The target was arsenate reductase from Pseudomonadota: MLTIYHNPRCSKSRQTLELIQQNSNKELSIVEYLKQPLTQVEIEQLLSLLSCKPIDMMRVKEAEFKEQNLVSANDDQLIEAMMNTPKLIERPIVSDGNQAIIGRPPENVLALC

The starting binder was a nanobody, numbered here sequentially along its chain: EVQLVESGGGVVQPGGSLRLSCAASGFTFSIYYMYWYRQAAGIERELIASITKLGNAFYVDSVKGRFTISRDNSENTMYLQMNSLRAEDTGLYYCAAYSASSSSDRPQYWGQGTLVTVSS

Predicted complex (target, then binder):
């Protein structure tokens, strides 16, 4: 099963969803994380699957990143920021339950399909 | 400094075989996703094969069954075995590397390319 953490207003997120639908026979779960924010456990699971630090899955050029002074934040503070301000999460993220990839560019996720 | 160096390109007749290598340095190879792209003259670079850090592979339809991507984490090297080569396979072959631990812009690292020419 594949899971896509999806923002339908993001072109890269839409392109990635389209590629998955065209190239995968696996069941697909679509998570709109802006409507149903991720829990701490879910974010920690994604960090493990991505093999990255919290900053590496965040949109650091977003106004809310600067407004919350997140440049100097520690990892726990960055996780909390993603919980409280979901638009800070980079998108799309695609997971097969064993690995995750950010679809930027969208074709980077195809090996999970 | 990240470096990706492709090798193994050359001139080959249709139906022939080549093996491309991509030697990587400057990052932890075992946690990176690796990609082969191909660029024919006058065309945008296109993804042709990819391999996850766990070894799952993807191929575009035009190369599926003829090309095999692999990686050797102990040698920090990715390979592309190309069999049953066709004139349409002619182009510059680039390796690329990606990890979510990169900056927020998520730069994809690129090699310089190796030329494959399939002609009689």
């Amino acid at each position: 099963m594949l899971t896509i953490y999806h923002n339908p207003r993001c072109s890269k997120s839409r392109q990635t969803l389209e590629l998955i639908q065209q190239n995968s026979n696996k069941e697909l779960s679509i998570v709109e994380y802006l409507k149903q924010p991720l829990t701490q456990v879910e974010i920690e699971q994604l960090l493990s699957l991505l093999s990255c630090k919290p900053i590496d899955m965040m949109r650091v050029k977003e106004a809310e990143f600067k407004e919350q002074n997140l440049v100097s934040a520690n990892d726990d503070q960055l996780i909390e920021a993603m919980m409280n301000t979901p638009k800070l999460i980079e998108r799309p993220i695609v997971s097969d339950g064993n690995q995750a990839i950010i679809g930027r560019p969208p074709e980077n996720v195809l090996a999970l399909c | 400094e990240v470096q990706l160096v492709e090798s193994g390109g050359g001139v080959v007749q249709p139906g022939g075989s080549l093996r491309l290598s991509c030697a990587a340095s400057g990052f932890t190879f075992s946690i990176y996703y690796m990609y082969w792209y191909r660029q024919a003259a006058g065309i945008e670079r296109e993804l042709i094969a990819s391999i996850t850090k766990l070894g799952n592979a993807f191929y575009v339809d035009s190369v599926k069954g003829r090309f095999t991507i692999s990686r050797d984490n102990s040698e920090n090297t990715m390979y592309l075995q190309m069999n049953s080569l066709r004139a349409e396979d002619t182009g510059l072959y680039y390796c690329a590397a990606y990890s979510a631990s990169s900056s927020s812009d998520r730069p994809q690292y690129w090699g310089q390319g190796t030329l494959v020419t399939v002609s009689s």

Every structure and every effect of a mutation was inferred by computation, and none was measured.

## Trial 1: T52R and Q108Y

We begin with T52R and Q108Y, whose predicted effect on binding was strongly unfavorable. In the starting design, our first incumbent, Thr52 in the binder's CDR2 loop hydrogen-bonded to target Gln99 and nestled against target Ala111. Binder Gln108, in CDR3, hydrogen-bonded to target Asn108. The variant could not be placed reliably on the target, perhaps because one or both longer side chains lacked room.

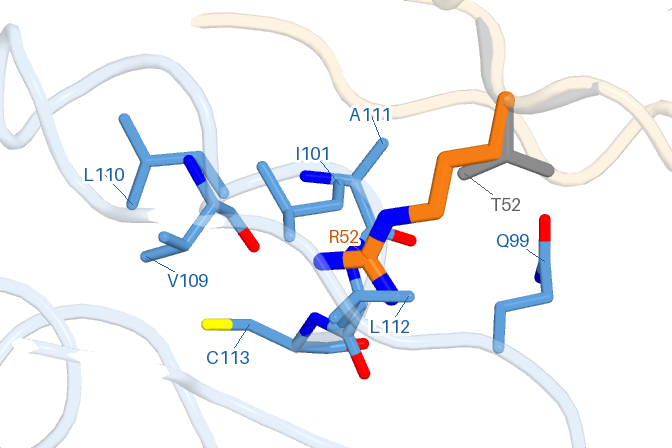
T52R overlaid on the incumbent's pose, with the old side chain gray, the new one orange and target residues including Gln99, Ile101 and Ala111 blue. These views use one predicted model apiece and draw its polar contacts as dashes; the text counts only contacts that most of the models share.

## Trial 2: Y35S, T52Y and S104F

With Y35S, T52Y and S104F, the binder was expected to hold far more loosely than the incumbent. Its Tyr35, in CDR1, had leaned on target Asn108 and hydrogen-bonded to that residue's backbone, a reach serine could hardly match. Binder Thr52 again became bulky, as did Ser104, which had only brushed the target. No dependable pose emerged, and any of the three could have been responsible.

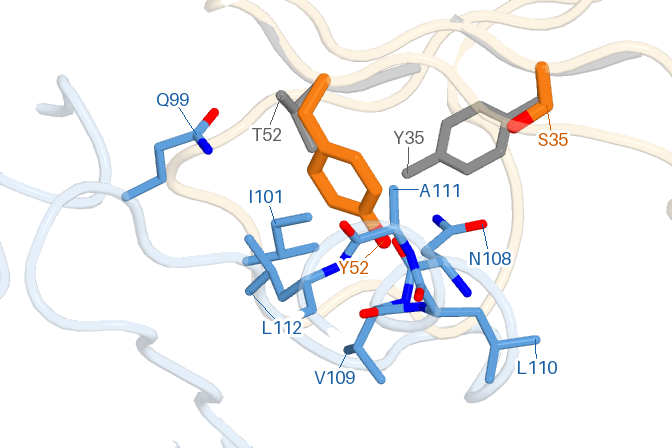
T52Y and Y35S overlaid on the incumbent's pose, near target Gln99, Asn108 and Ala111.

## Trial 3: F58Y and R106G

Setting F58Y and R106G against the incumbent gave the incumbent a large predicted advantage. Binder Phe58, in CDR2, had covered target Asn23, Leu110 and Ala111, while Arg106, in CDR3, lay against target Asp56. The variant's placement was uncertain. A hydroxyl beside a mostly nonpolar patch may have been costly, as may the loss of a positive charge near an aspartate.

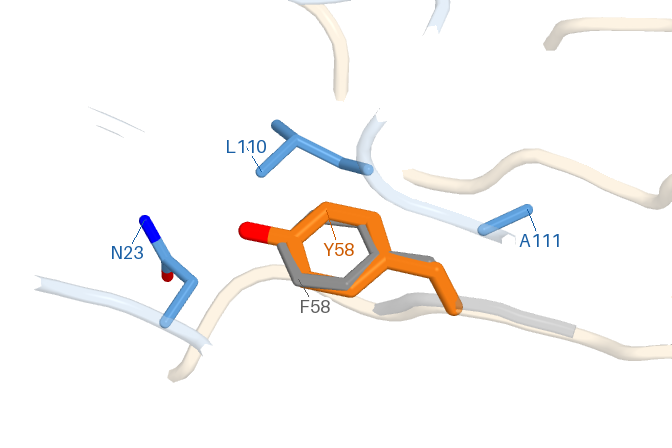
F58Y overlaid on the incumbent's pose, beside target Asn23, Leu110 and Ala111.

## Trial 4: T52V, F58M and Y98L

The set T52V, F58M and Y98L was predicted to underperform the incumbent by a wide margin. Valine has roughly threonine's shape but lacks the hydroxyl that binder Thr52 offered target Gln99. The other mutations removed aromatic rings, one from target Leu110 and Ala111, the other from target Ile101. With no trustworthy pose, these remained only possible explanations.

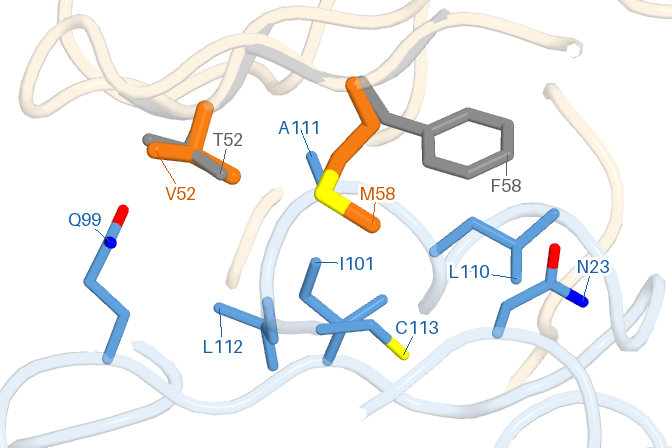
T52V and F58M overlaid on the incumbent's pose, near target Gln99, Leu110 and Ala111.

## Trial 5: Y33F and D105G

For Y33F and D105G, predicted affinity improved, and this variant became the incumbent. Binder Tyr33, in CDR1, had touched target Ile101 and hydrogen-bonded to the backbone of target Ala100. Phenylalanine gave up that bond and settled among target Gln99, Ile101 and Leu112. In CDR3, glycine lost the faint contact that Asp105 had made with target Lys61. Broader nonpolar packing plausibly outweighed the lost bond, although neither mutation was tested alone.

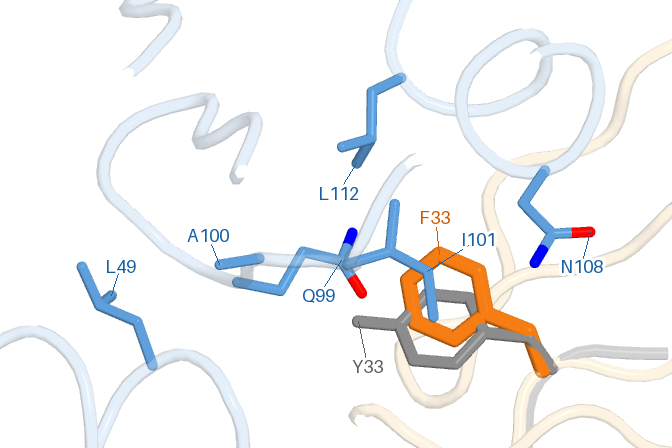
Y33F among target Gln99, Ala100, Ile101 and Leu112.

## Trial 6: Y35F and L54I

Modelling Y35F and L54I suggested much poorer binding than the incumbent's. Notice how small these changes were. The first removed the hydroxyl that linked binder Tyr35 to the backbone of target Asn108. The second moved a branch in Leu54, a CDR2 residue resting on target Asn98 and Gln99. Together they left the binder without a convincing pose.

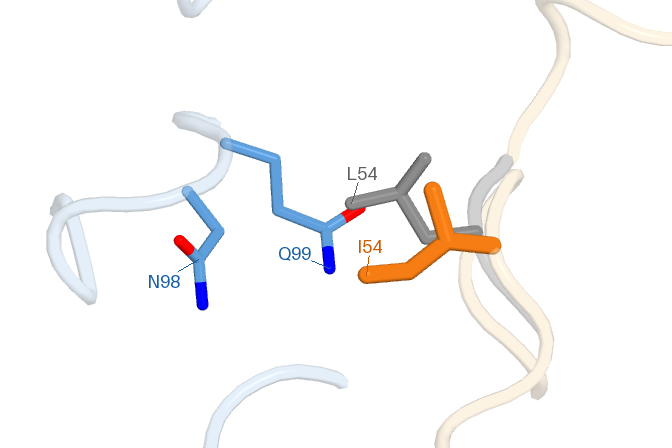
L54I beside target Asn98 and Gln99.

## Trial 7: N56D and F58W

The CDR2 mutations N56D and F58W had a favorable predicted effect on binding, and both were carried forward. Tryptophan lay on target Leu110 and Ala111, as phenylalanine had, and its larger ring may have covered them better. Binder Asp56 kept the hydrogen bond to target Gln99 but brought a negative charge close to target Asp96. We cannot tell whether that aspartate helped or was merely tolerated.

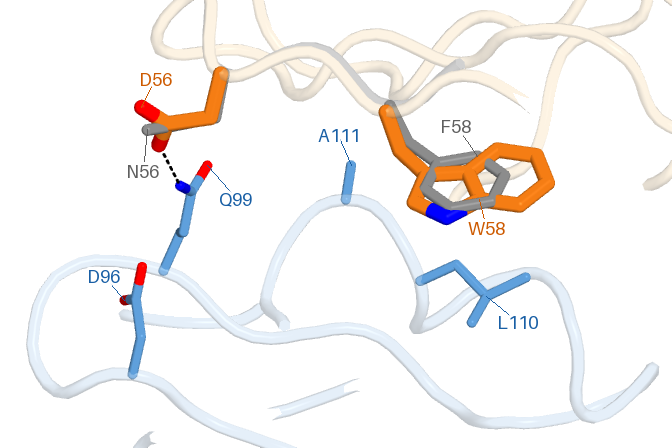
F58W and N56D with target Asp96, Gln99, Leu110 and Ala111.

## Trial 8: F33Y, Y35F and D56N

F33Y, Y35F and D56N gave a binder predicted to be far looser than the incumbent. Two mutations restored starting residues, returning a hydroxyl to the ring beside target Ile101 and Leu112 and an amide to the contact with target Gln99. The third again removed the hydroxyl directed at target Asn108. No clear pose resulted, so easing the likely repulsion with target Asp96 was apparently not enough to compensate.

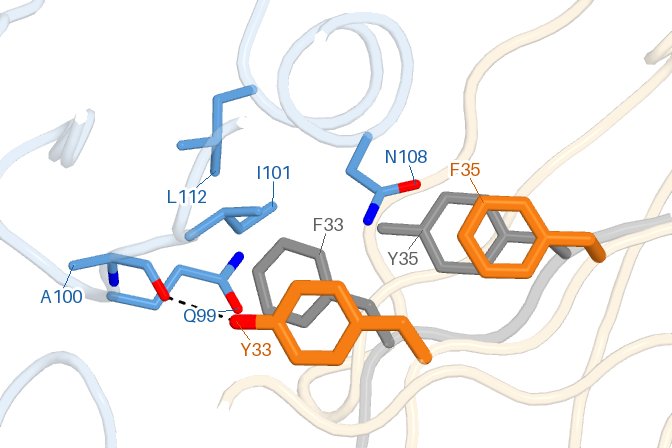
F33Y and Y35F near target Ile101, Asn108 and Leu112.

## Trial 9: S50R, K53N and S101R

Between the incumbent and a variant carrying S50R, K53N and S101R, the computed advantage lay heavily with the incumbent. Binder Lys53, in CDR2, had hydrogen-bonded to target Ser51 and the backbone of target Leu49, and asparagine was probably too short to do both. The arginines replaced serines that just grazed target Ala111 and Asp56, so crowding was also possible. The variant's position was too uncertain to decide.

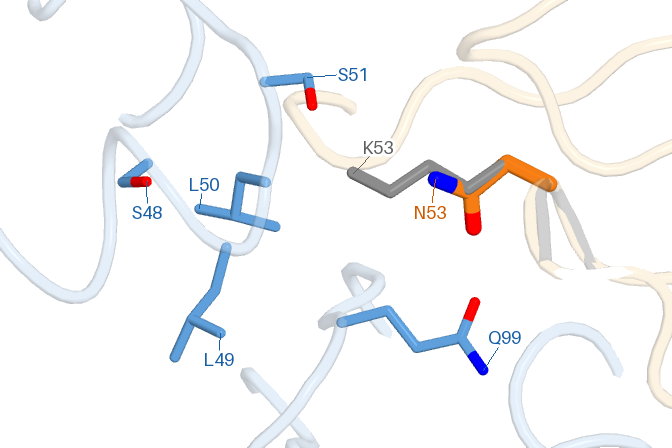
K53N overlaid on the incumbent's pose, near target Leu49 and Ser51.

## Trial 10: Y35T, Y98T and S103A

Y35T, Y98T and S103A fell far short of the incumbent in predicted binding. Both binder tyrosines had pressed against target Asn108, and Tyr98 also reached target Pro105. Threonines would cover much less of that surface, while alanine removed the hydroxyl from a CDR3 serine on the fringe of target Asp56. There was no reliable pose to show which loss mattered.

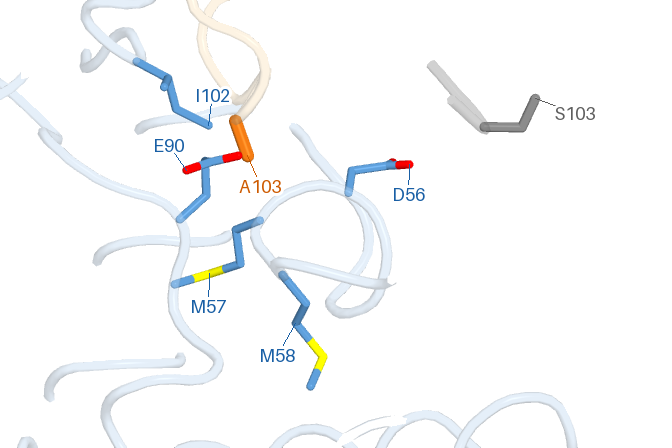
S103A overlaid on the incumbent's pose, near target Asp56, Glu90 and Ile102.

## Trial 11: F33L, Y35F and Y98T

For F33L, Y35F and Y98T, predicted affinity improved greatly, and all three passed into the new incumbent. Binder Leu33 sat against target Ile101 and Asn108, while Phe35 and Thr98 only skimmed that asparagine. The whole binder shifted, and its framework residues Tyr37 and Leu47 let go of target Glu107.

In exchange, CDR3 took hold. Binder Ala100 packed against target Ile101 and formed a backbone-to-backbone hydrogen bond with target Ile102, and binder Ser103 hydrogen-bonded to target Glu90. The smaller side chains may have let the loop settle against the target's strand. Remember that Y35F had appeared in two much weaker predicted binders, so its effect probably depended on its companions, or they drove those results.

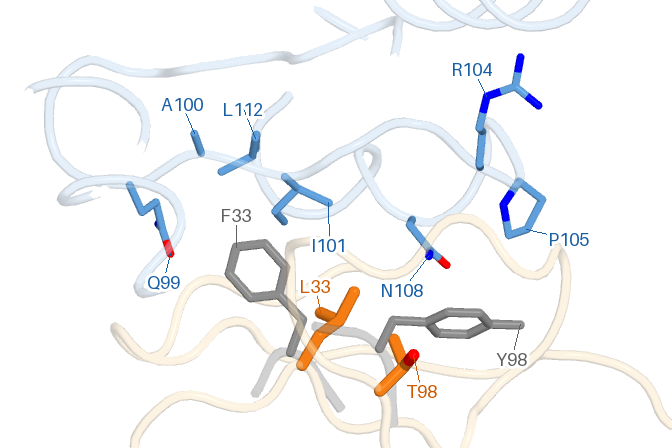
F33L and Y98T with target Ile101, Pro105 and Asn108.

## Trial 12: I31V and T52I

The calculation for I31V and T52I pointed to much poorer binding than the incumbent's. Valine, in CDR1, kept the contact with target Ser51. Binder Ile52 added contacts with target Ile101 and Leu112 but lost the hydrogen bond to target Gln99, and neighboring binder Lys53 lost its bond to the backbone of target Leu49. Extra nonpolar contact seemed a poor exchange for those polar links.

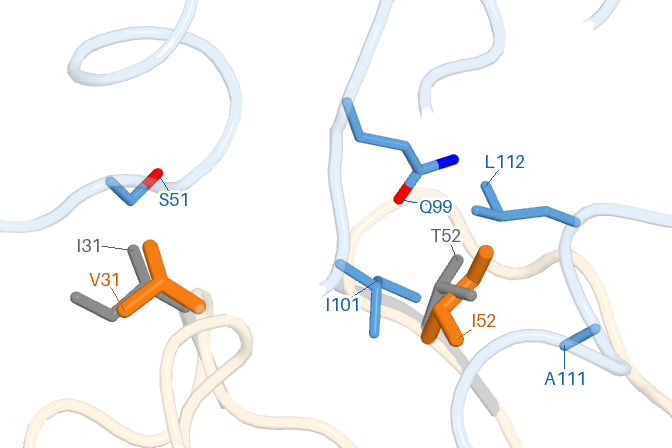
T52I and I31V with target Ser51, Gln99, Ile101 and Leu112.

## Trial 13: A100V and S101D

The computed effect of A100V and S101D on binding was strongly unfavorable. Binder Ala100 had been close enough to the target strand to bond backbone to backbone, which may have left little room for valine. Binder Ser101 had rested on target Cys52 and Asp56, where another aspartate risked repulsion. Both ideas remained conjecture, since the variant found no well-defined position.

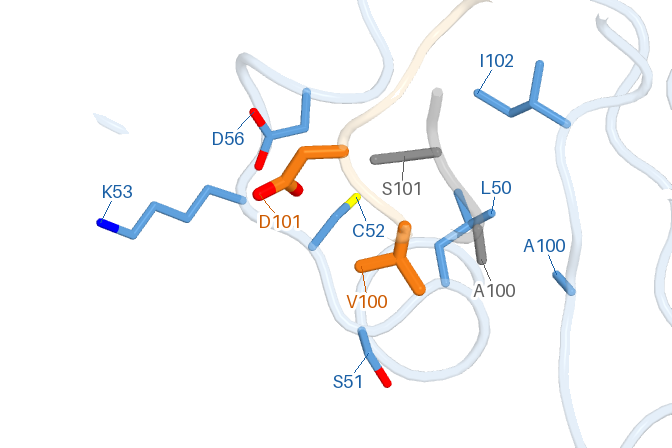
A100V and S101D overlaid on the incumbent's pose, near target Cys52, Asp56 and Ile102.

## Trial 14: D56S, A100P and S101G

With D56S, A100P and S101G, binding was expected to be far looser than the incumbent's. Proline has no backbone NH to donate, and binder Pro100 lost the bond to target Ile102, touching target Ser51 instead. Binder Gly101 kept only glancing contacts, and binder Ser103 lost its hold on target Glu90 and Arg104. In CDR2, Ser56 made no hydrogen bond to target Gln99, so the damage may have come from both loops.

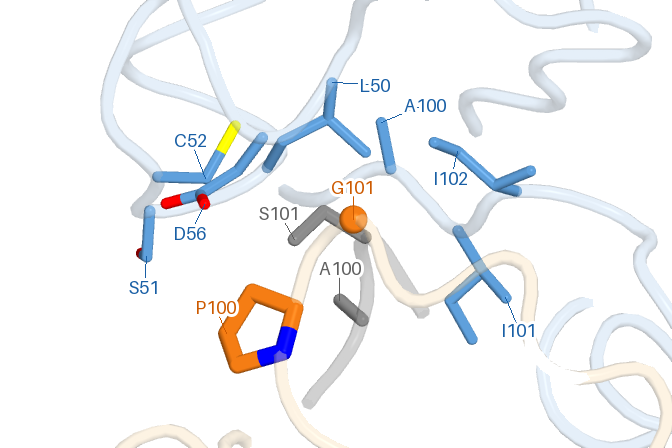
A100P and S101G with target Ser51, Asp56, Ile101 and Ile102.

## Trial 15: F29S, F35Y and W58F

Comparing F29S, F35Y and W58F with the incumbent left the incumbent far ahead in predicted binding. The hydroxyl restored at binder position 35 may no longer have suited the shifted pose, and Phe58 offered target Leu110 and Ala111 a smaller ring. Binder Phe29 had no lasting target contact, but this residue commonly supports CDR1 from within. The modelled complex was too doubtful to separate these possibilities.

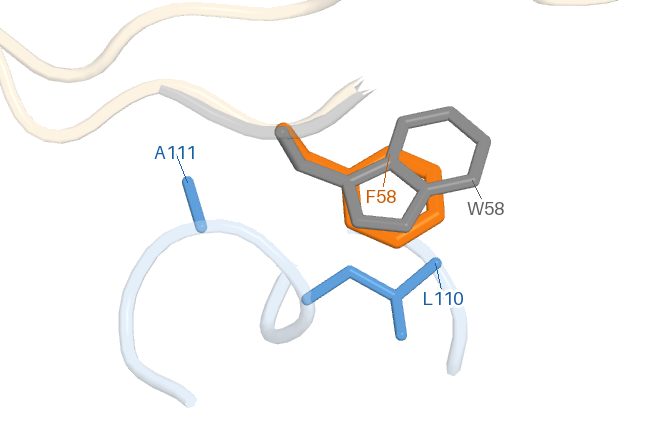
W58F overlaid on the incumbent's pose, beside target Leu110 and Ala111.

## Trial 16: S101I and S103R

The pair S101I and S103R was predicted to underperform the incumbent severely. Binder Ser101 had lain against target Cys52 and Asp56, and binder Ser103 against target Glu90 and Arg104. You might expect arginine to pair with that glutamate, but neither new side chain kept a consistent target contact. The binder moved, and its Ile31 left target Ser51, suggesting that this stretch of CDR3 could not accommodate so much bulk.

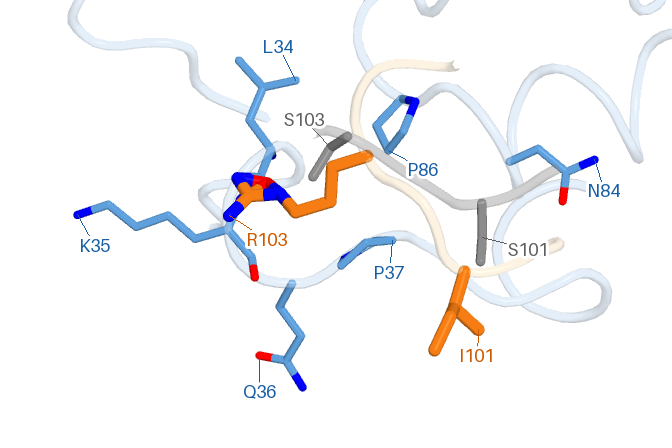
S103R and S101I with the old binder overlaid on the new pose, near target Leu34, Lys35, Gln36 and Asn84.

## Trial 17: D56S, W58Y and S103Y

For D56S, W58Y and S103Y, predicted affinity was badly compromised. Binder Tyr58 still lay on target Leu110 and Ala111, but Ser56 again lacked the hydrogen bond to target Gln99. Binder Tyr103 touched target Glu90 without bonding to it and lost target Arg104. Tyrosine's hydroxyl sits much farther from the backbone than serine's, which may be why it could not stand in.

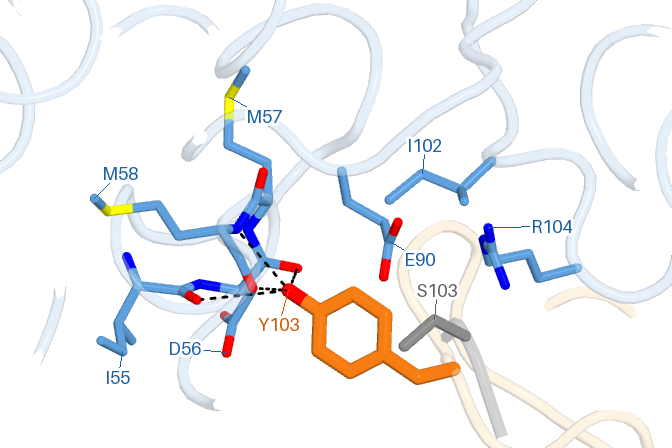
S103Y among target Asp56, Glu90, Ile102 and Arg104.

## Trial 18: A57W and T98N

Modelling A57W and T98N indicated much poorer binding than the incumbent's. Tryptophan, in CDR2, only brushed target Ala111, as alanine had, and binder Asn98 actually gained a hydrogen bond to target Asn108. Elsewhere, though, binder Ile31 lost target Ser51, and binder Ser103 lost its bond to target Glu90 and its contact with target Arg104. The local gain apparently did not cover those losses.

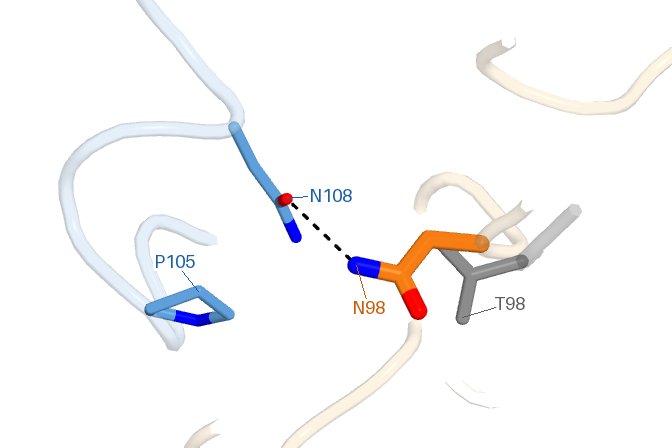
T98N beside target Pro105 and Asn108.

## Trial 19: S50N, D56T and W58F

S50N, D56T and W58F, all in CDR2, had a strongly unfavorable predicted effect on binding. Binder Thr56 kept the hydrogen bond to target Gln99, Phe58 stayed on target Leu110 and Ala111, and Asn50 lightly touched target Glu107 and Ala111. Binder Thr52 did lose its packing against that alanine, but the contacts did not really explain so large a drop.

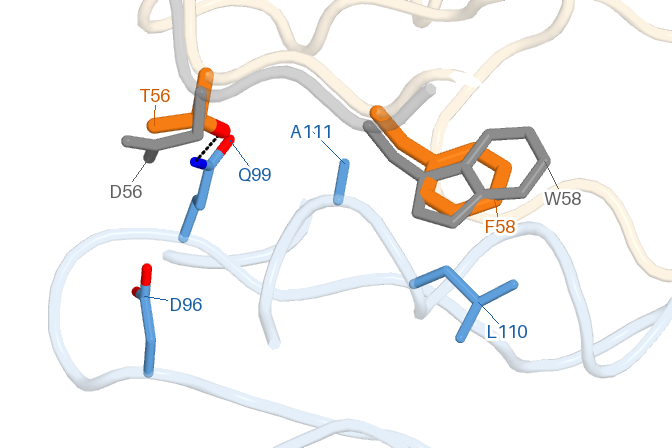
D56T and W58F with target Asp96, Gln99, Leu110 and Ala111.

## The overall best and what the predictions favored

The variant from trial 11 ranked highest, far above the start in predicted binding and with a confidently modelled interface. Relative to the start it carried Y33L, Y35F, N56D, F58W, Y98T and D105G.

Its sequence was: EVQLVESGGGVVQPGGSLRLSCAASGFTFSIYLMFWYRQAAGIERELIASITKLGDAWYVDSVKGRFTISRDNSENTMYLQMNSLRAEDTGLYYCAATSASSSSGRPQYWGQGTLVTVSS

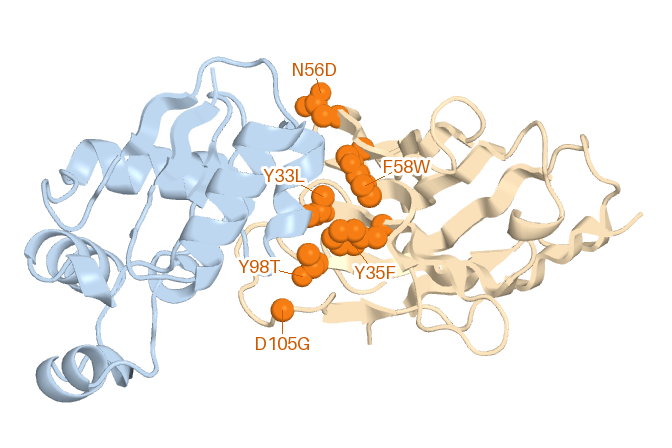
The final complex, with the target pale blue, the binder pale orange and the side chains that differ from the start shown as orange spheres.

So what did this target want from a binder? Since mutations always came in groups, the preferences at single positions are inferences. In CDR2, the predictions favored polar contacts flanked by nonpolar ones. Binder Thr52 and Asp56 hydrogen-bonded to target Gln99, and the long Lys53 reached target Leu49 and Ser51. Around them, binder Leu54 rested on target Asn98 and Gln99, and the broad ring of Trp58 covered target Leu110 and Ala111.

In CDR3, they favored small residues: Ala100 against the target strand at Ile101 and Ile102, Ser101 beside target Cys52 and Asp56, and Ser103 bonding to target Glu90. That arrangement came with leucine at binder position 33, phenylalanine at 35 and threonine at 98, which are best treated as a set.

The predictions argued against combinations that replaced binder Thr52 with something bulky or nonpolar, shortened Lys53, shrank Trp58, or put bulk, charge or proline into the small CDR3 positions. They also gave no reward for an added contact when established hydrogen bonds were lost along with it.